# Designing a nanobody against a bacterial nucleotidyltransferase domain

## The starting design and its site

The starting design is a nanobody (VHH) modelled against a bacterial nucleotidyltransferase domain-containing protein. Every structure here is computed, and so is every verdict on whether a swap helps, harms or preserves binding; nothing is measured.

Target sequence: MVDATVMSAIRAYLDQVREAGIHVSRAVLFGSHARGQGGPDSDIDLVVIAPEFDPRPDRELVRRLWRVRATSDSRIEPIAAGVRQWEREDGSALLELARREGVEVG

Starting nanobody: QVKLEESGGGLVQAGGSLRLSCAASGRTSGIKFRGWFRQTPGKERELVAAIIGSRSSTHYADSVKGRFTISRDNAKSTVYLQMNSLKPEDTAVYYCAAVDVFSLKNYWGPGTQVTVSS

Numbering runs sequentially along each chain and follows no antibody scheme.

In CDR1, Lys32 lies against target Trp66, Phe33 meets target Leu94, and Arg27 sits near the like-charged target Arg59. CDR2 places Ile52 on target Phe30 and makes polar links to the target's Arg35, Asp43, Glu77 and Glu101. CDR3 covers the target's Val62 and the stretch from Gly91 to Leu95, where framework Phe37 also reaches target Ala93.

Each candidate is built from the best design so far, called the reference, and compared with it. All swaps are in the nanobody.

## CDR1, CDR3 and the surface around target Leu94

The first candidate, F33Y, adds a hydroxyl to the ring resting on target Leu94. It ranks lower, and no reliable binding mode emerges. A polar group may be awkward beside leucine in this setting, but there is no trustworthy structure to check.

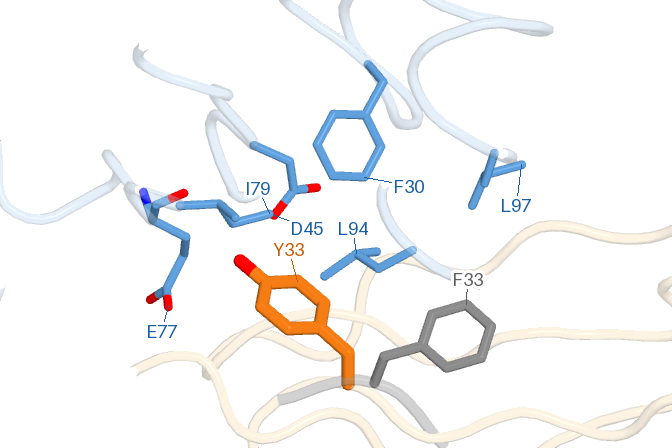
F33Y near target Leu94 and Leu97, with the old side chain in gray, the new one in orange and target residues in blue. Dashes in these pictures mark polar contacts in a single prediction; the discussion ignores those that don't recur across predictions.

G53A + R55Y + L104V alters a glycine that grazes target Asp43 and Glu77, an arginine salt-bridged to that aspartate, and a leucine touching target Leu95. Predicted affinity decreases, and the complex cannot be modelled with confidence. Losing the charge pair or shortening the leucine could each be responsible.

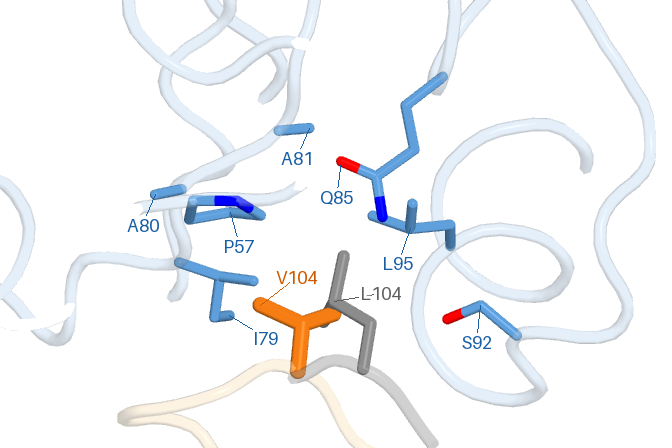
L104V with target Ile79, Ser92 and Leu95.

G53S + V101I + L104G changes the same glycine and leucine, along with a valine in faint contact with target Ile79. This candidate ranks lower and has an uncertain placement. Glycine leaves no side chain to cover target Leu95, which is one plausible cost.

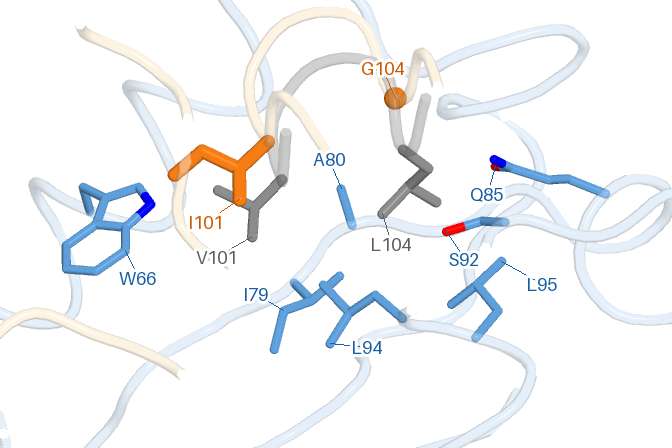
L104G and V101I with target Trp66, Ile79 and Leu95.

In K32E + L104K, the original side chains lie on target Trp66 and Leu95, respectively. Predicted affinity decreases sharply, with no dependable model of the complex. Glutamate may be repelled by nearby target Glu77, and lysine brings charge to a hydrophobic contact.

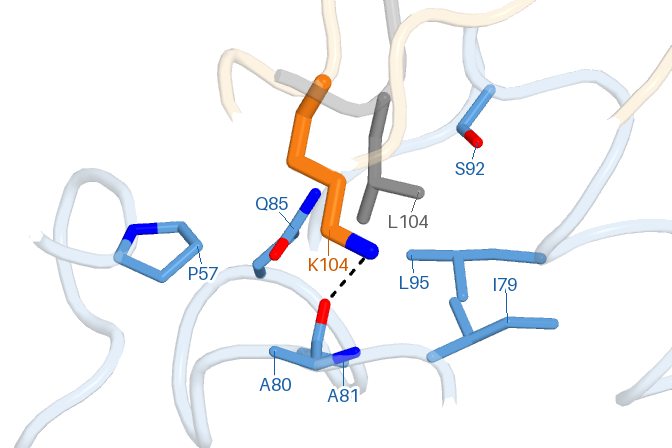
L104K with target Ile79, Ala80 and Leu95.

S103D replaces a CDR3 serine that only brushes target Gln85. The candidate ranks higher and becomes the reference. Asp103 lies at the edge of contact with target Arg56, so electrostatic attraction may contribute, although no salt bridge appears.

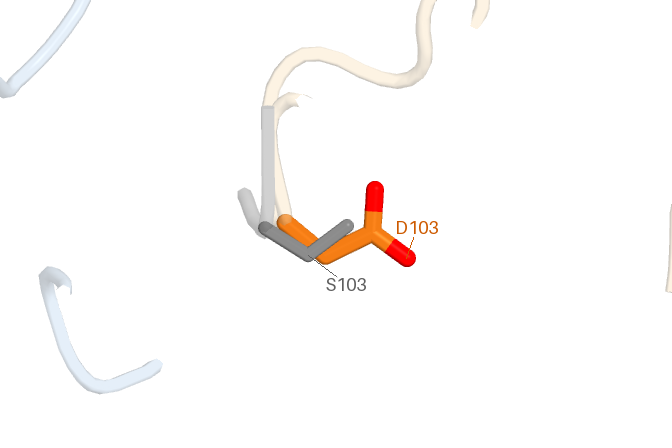
S103D, with no target residue close enough to be drawn.

In the updated reference, Lys32 forms a salt bridge with target Glu77, Val99 touches target Leu94, and Val101 skims target Ile79. K32Y + V99T + V101I changes all three, and predicted affinity decreases. Tyr32 hydrogen-bonds to target Asp45 and meets the target's Glu77, Ile79 and Leu94. Thr99 stays on that leucine, while Ile101 reaches target Trp66 and Ile79. The cost may lie in the more polar threonine, or in the loss of Leu104's backbone hydrogen bond to target Ser92.

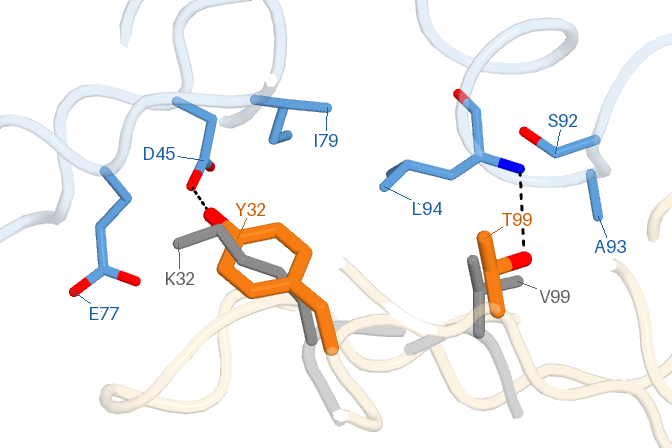
K32Y and V99T with target Asp45, Glu77, Ile79 and Leu94.

## CDR2, the acidic patch and the neighbouring loops

I52W + S54T changes an isoleucine lying on target Phe30 and Leu97 and a serine hydrogen-bonded to target Asp43 and Glu77. The ranking is essentially unchanged, so the reference stays. Trp52 keeps the hydrophobic contacts and adds a hydrogen bond to target Asp45, while Thr54 loses the side-chain bond to target Asp43. A gain and a loss may be cancelling.

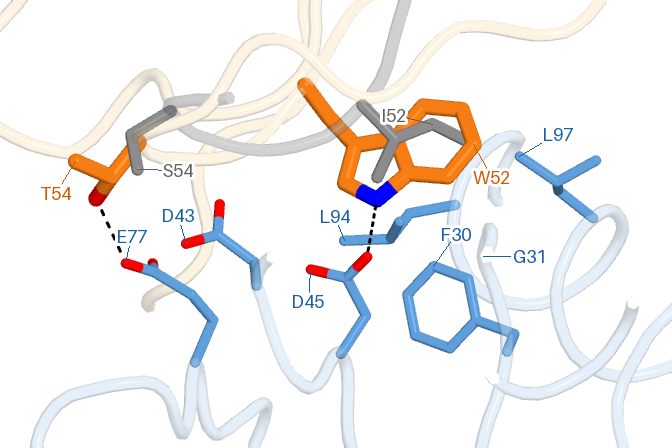
I52W and S54T with target Phe30, Asp43, Asp45 and Glu77.

F33Y is tried on the S103D reference, where Phe33 touches target Ala93 and Leu94. Predicted affinity decreases. Tyr33 retains only the leucine contact, suggesting a poorer fit on this background.

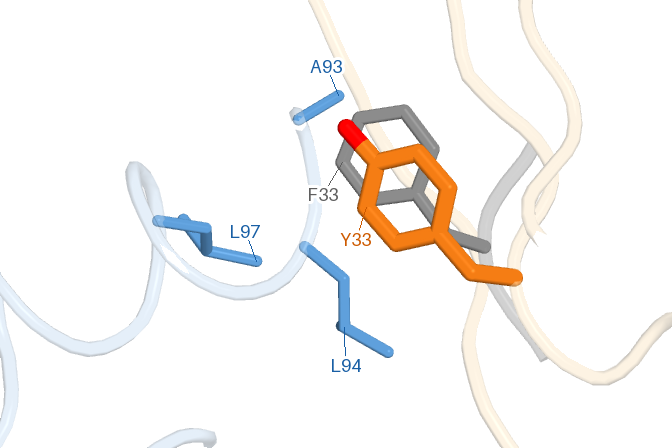
F33Y beside target Ala93, Leu94 and Leu97.

K32Y + I52W + S57T replaces the lysine paired with target Glu77, the isoleucine on target Phe30 and Leu97, and a serine bonded to the backbone of target Ser32. It ranks far higher, and all three swaps are carried forward. Tyr32 spans the target's Trp66, Ile79 and Leu94 and hydrogen-bonds to its Glu77. Trp52 keeps the isoleucine's partners and bonds to target Asp45, Thr57 bonds to target Asp43, and Val99 leaves target Leu94.

Aromatic rings with hydrogen-bond donors plausibly suit a surface where hydrophobic and acidic residues adjoin. Both aromatic swaps have already appeared in candidates that brought no gain, however, so the credit belongs to the combination.

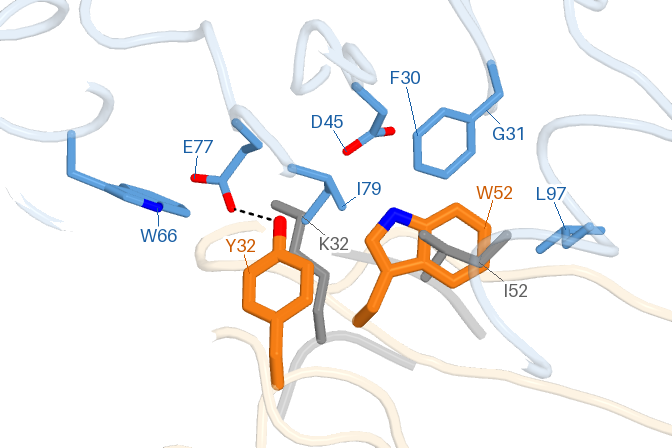
I52W and K32Y with target Phe30, Asp45, Trp66 and Glu77.

L104T + N106K alters CDR3, where Leu104 lies against target Ile79 and Leu95 and Asn106 bonds to the backbone of target Gly91 and Ala93. The candidate ranks far lower and cannot be placed reliably. Threonine offers less hydrophobic surface, and lysine probably cannot reproduce the short-range backbone bonds.

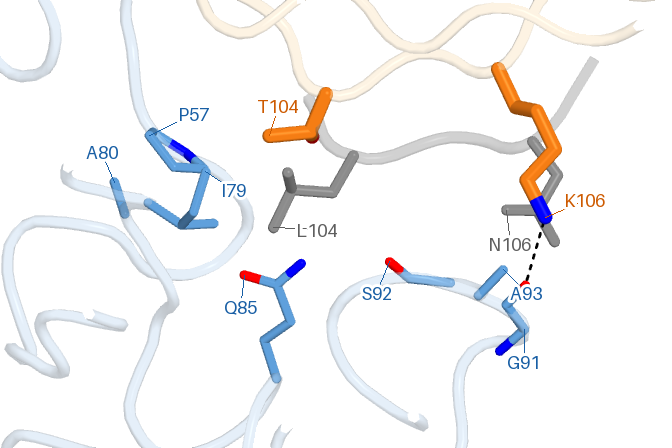
L104T and N106K with target Ile79, Gly91, Ser92 and Ala93.

Y32N + W52G + R55T removes the rings on target Trp66 and Phe30 and the arginine paired with target Asp43. Predicted affinity decreases steeply, leaving no credible arrangement of the complex. The smaller residues presumably give up too much contact, though their individual effects cannot be separated.

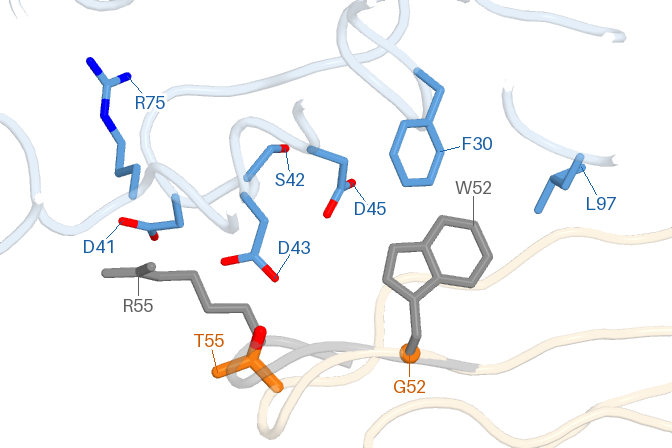
R55T and W52G, laid onto the earlier design's pose, with target Phe30, Asp43 and Arg75.

Y32F + T58N removes the hydroxyl bonded to target Glu77 and changes a threonine whose backbone bonds to target Arg35. Predicted affinity holds about level, and the reference is kept. Phe32 preserves the ring contacts and Asn58 the backbone bond, while Ser54 gains a backbone bond to target Glu77. The ring at position 32 seems to matter more than its hydroxyl.

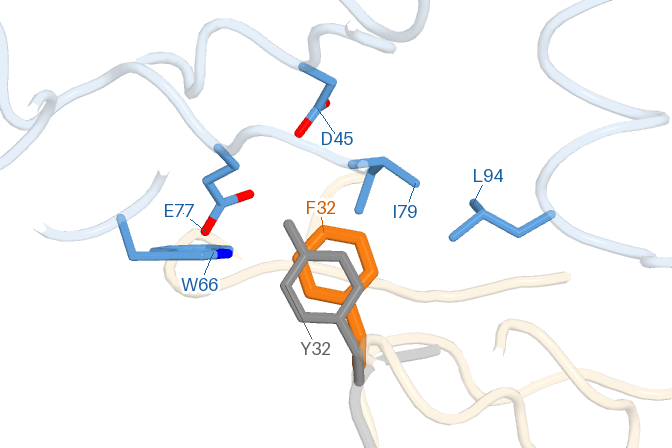
Y32F with target Trp66, Glu77, Ile79 and Leu94.

F33Y returns, with Phe33 touching target Ala93 and Leu94 and now sitting next to Tyr32. It ranks about the same and is not adopted. Tyr33 keeps both contacts, so this background appears to accommodate the hydroxyl without benefiting from it.

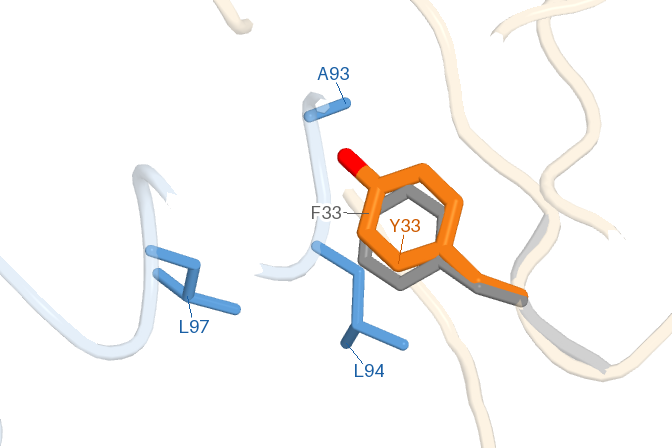
F33Y with target Ala93, Leu94 and Leu97.

W52T shrinks the side chain that covers target Phe30 and Leu97 and bonds to target Asp45. The candidate ranks lower. Thr52 makes only glancing contacts, and Tyr32 trades its bond with target Glu77 for one with target Asp45, losing touch with target Trp66. Tryptophan therefore seems both to fill its own site and to help position CDR1.

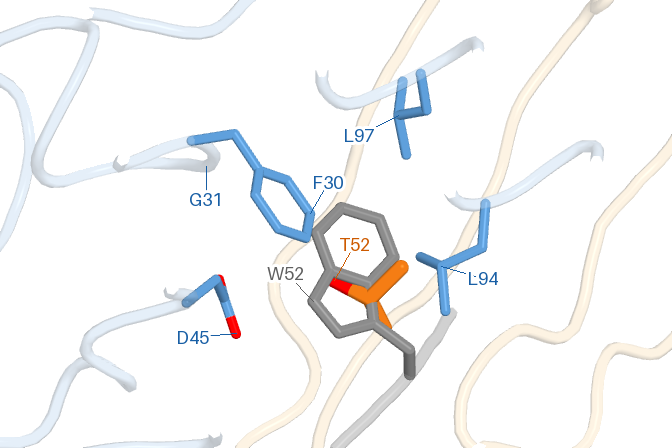
W52T with target Phe30, Asp45 and Leu97.

N106D puts a charge on the residue bonded to the backbone of target Gly91 and Ala93. Predicted affinity shows little change, and Asn106 stays. Aspartate keeps the bond to target Ala93 and exchanges the other for one to target Ser92, apparently an even trade.

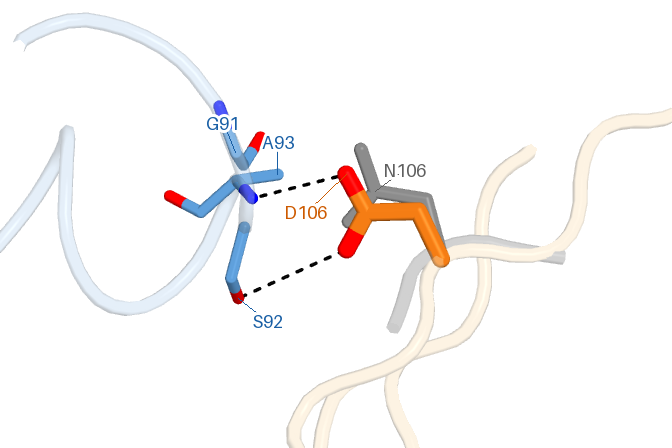
N106D with target Gly91, Ser92 and Ala93.

W52R substitutes a long, charged side chain for the ring that meets the target's Phe30, Asp45 and Leu97. It ranks far lower. Arg52 forms a salt bridge with the aspartate and still touches the phenylalanine, but loses the leucine. The backbone bonds from Arg55 to target Asp43 and from Thr58 to target Arg35 also disappear. The charge pair probably cannot make up for a poorly seated CDR2.

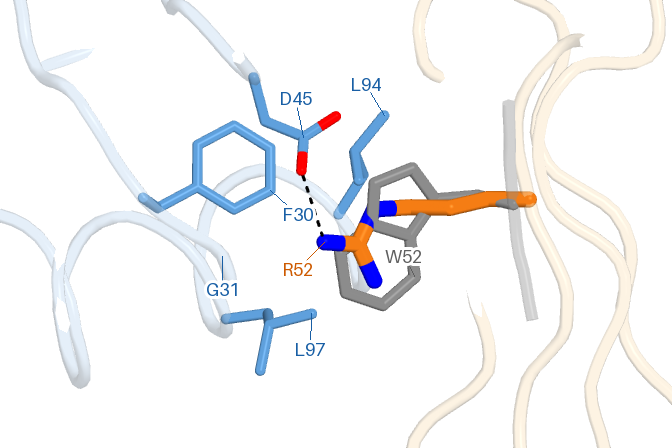
W52R with target Phe30, Asp45 and Leu97.

## The contacts around target Leu97, Trp66 and Ala93

H59Y + V101L changes a histidine that touches target Leu97 and bonds to target Glu101, and a valine just within reach of the target's Val62, Trp66 and Ile79. Predicted affinity increases, making this the reference. Tyr59 lies along target Leu97 and Glu101 without the hydrogen bond, and Leu101 makes firm contact with target Trp66. Fuller nonpolar contact is a likely reason, but neither swap is tested alone.

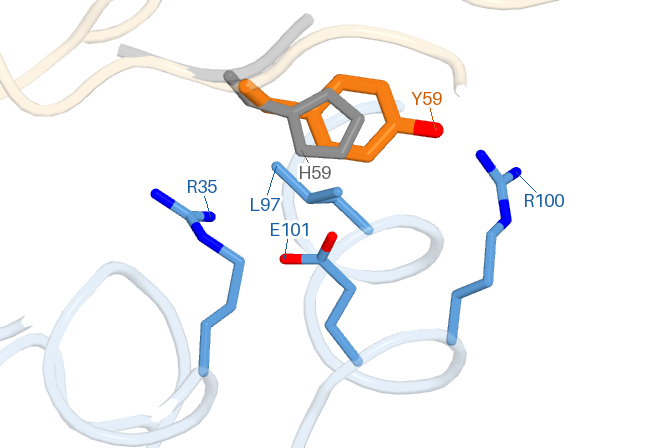
H59Y with target Arg35, Leu97, Arg100 and Glu101.

On this background, F33Y modifies a ring that touches only target Leu94. The candidate ranks level with the reference and is set aside. Tyr33 also reaches target Ala93, and nanobody Leu47 meets target Arg100, but these added contacts bring no clear predicted benefit.

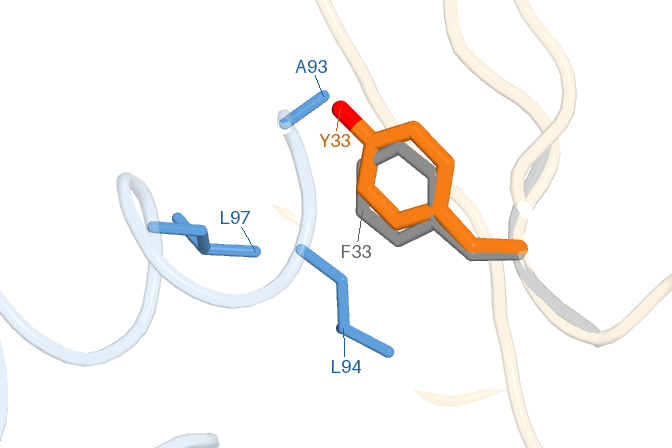
F33Y next to target Ala93, Leu94 and Leu97.

L101I + N106D changes the leucine on target Trp66 and the asparagine bonded to target Gly91 and Ala93. Predicted affinity remains about the same, so the reference stands. Ile101 keeps the tryptophan contact, and Asp106 keeps the bond to the alanine while losing the one to the glycine. Both sites seem to tolerate these similarly sized replacements.

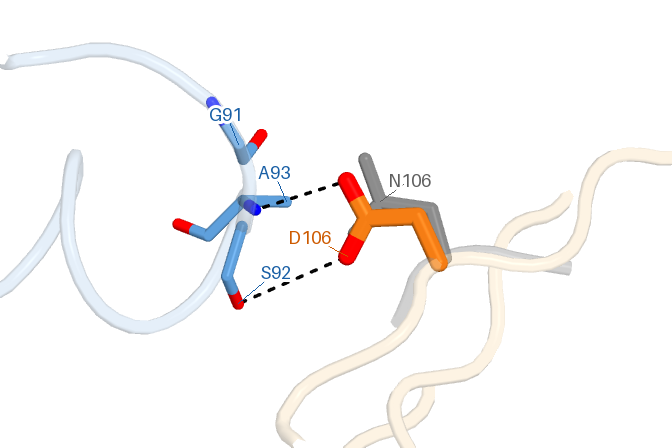
N106D beside target Gly91, Ser92 and Ala93.

## The resulting interface

The best design carries K32Y + I52W + S57T + H59Y + V101L + S103D. It ranks far higher than the start, and its interface is predicted with confidence.

Final nanobody: QVKLEESGGGLVQAGGSLRLSCAASGRTSGIYFRGWFRQTPGKERELVAAIWGSRSTTYYADSVKGRFTISRDNAKSTVYLQMNSLKPEDTAVYYCAAVDLFDLKNYWGPGTQVTVSS

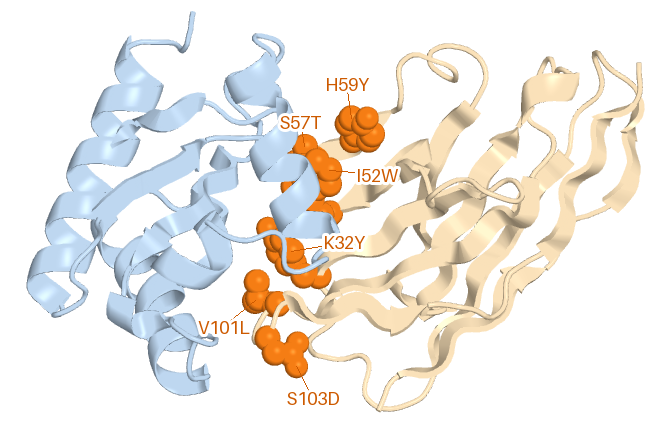
The final complex, with the target in pale blue, the nanobody in pale orange and side chains that differ from the start as orange spheres.

The predictions favor aromatic residues where the target's hydrophobic and acidic surfaces meet. The clearest case is nanobody Trp52, which covers target Phe30 and Leu97 while bonding to target Asp45. Nanobody position 32 takes tyrosine or phenylalanine against target Trp66, Ile79 and Leu94. Around these rings, CDR2 supplies hydrogen-bond donors: Ser54, Arg55 and Thr57 engage the target's Glu77, Asp43 and Asp45, respectively, in the final model. Tyr59 extends the contact over target Leu97.

In CDR3, the favored pattern is leucine or isoleucine at 101 against target Trp66, aspartate at 103, leucine at 104 against target Ile79 and Leu95, and asparagine or aspartate at 106 beside the backbone of target Ala93.

The predictions argue against threonine or arginine at nanobody position 52, and tyrosine at 33 never improves on phenylalanine. Every candidate that replaces nanobody Arg55 or Leu104 ranks lower, though always with other swaps present, so keeping both is the cautious choice.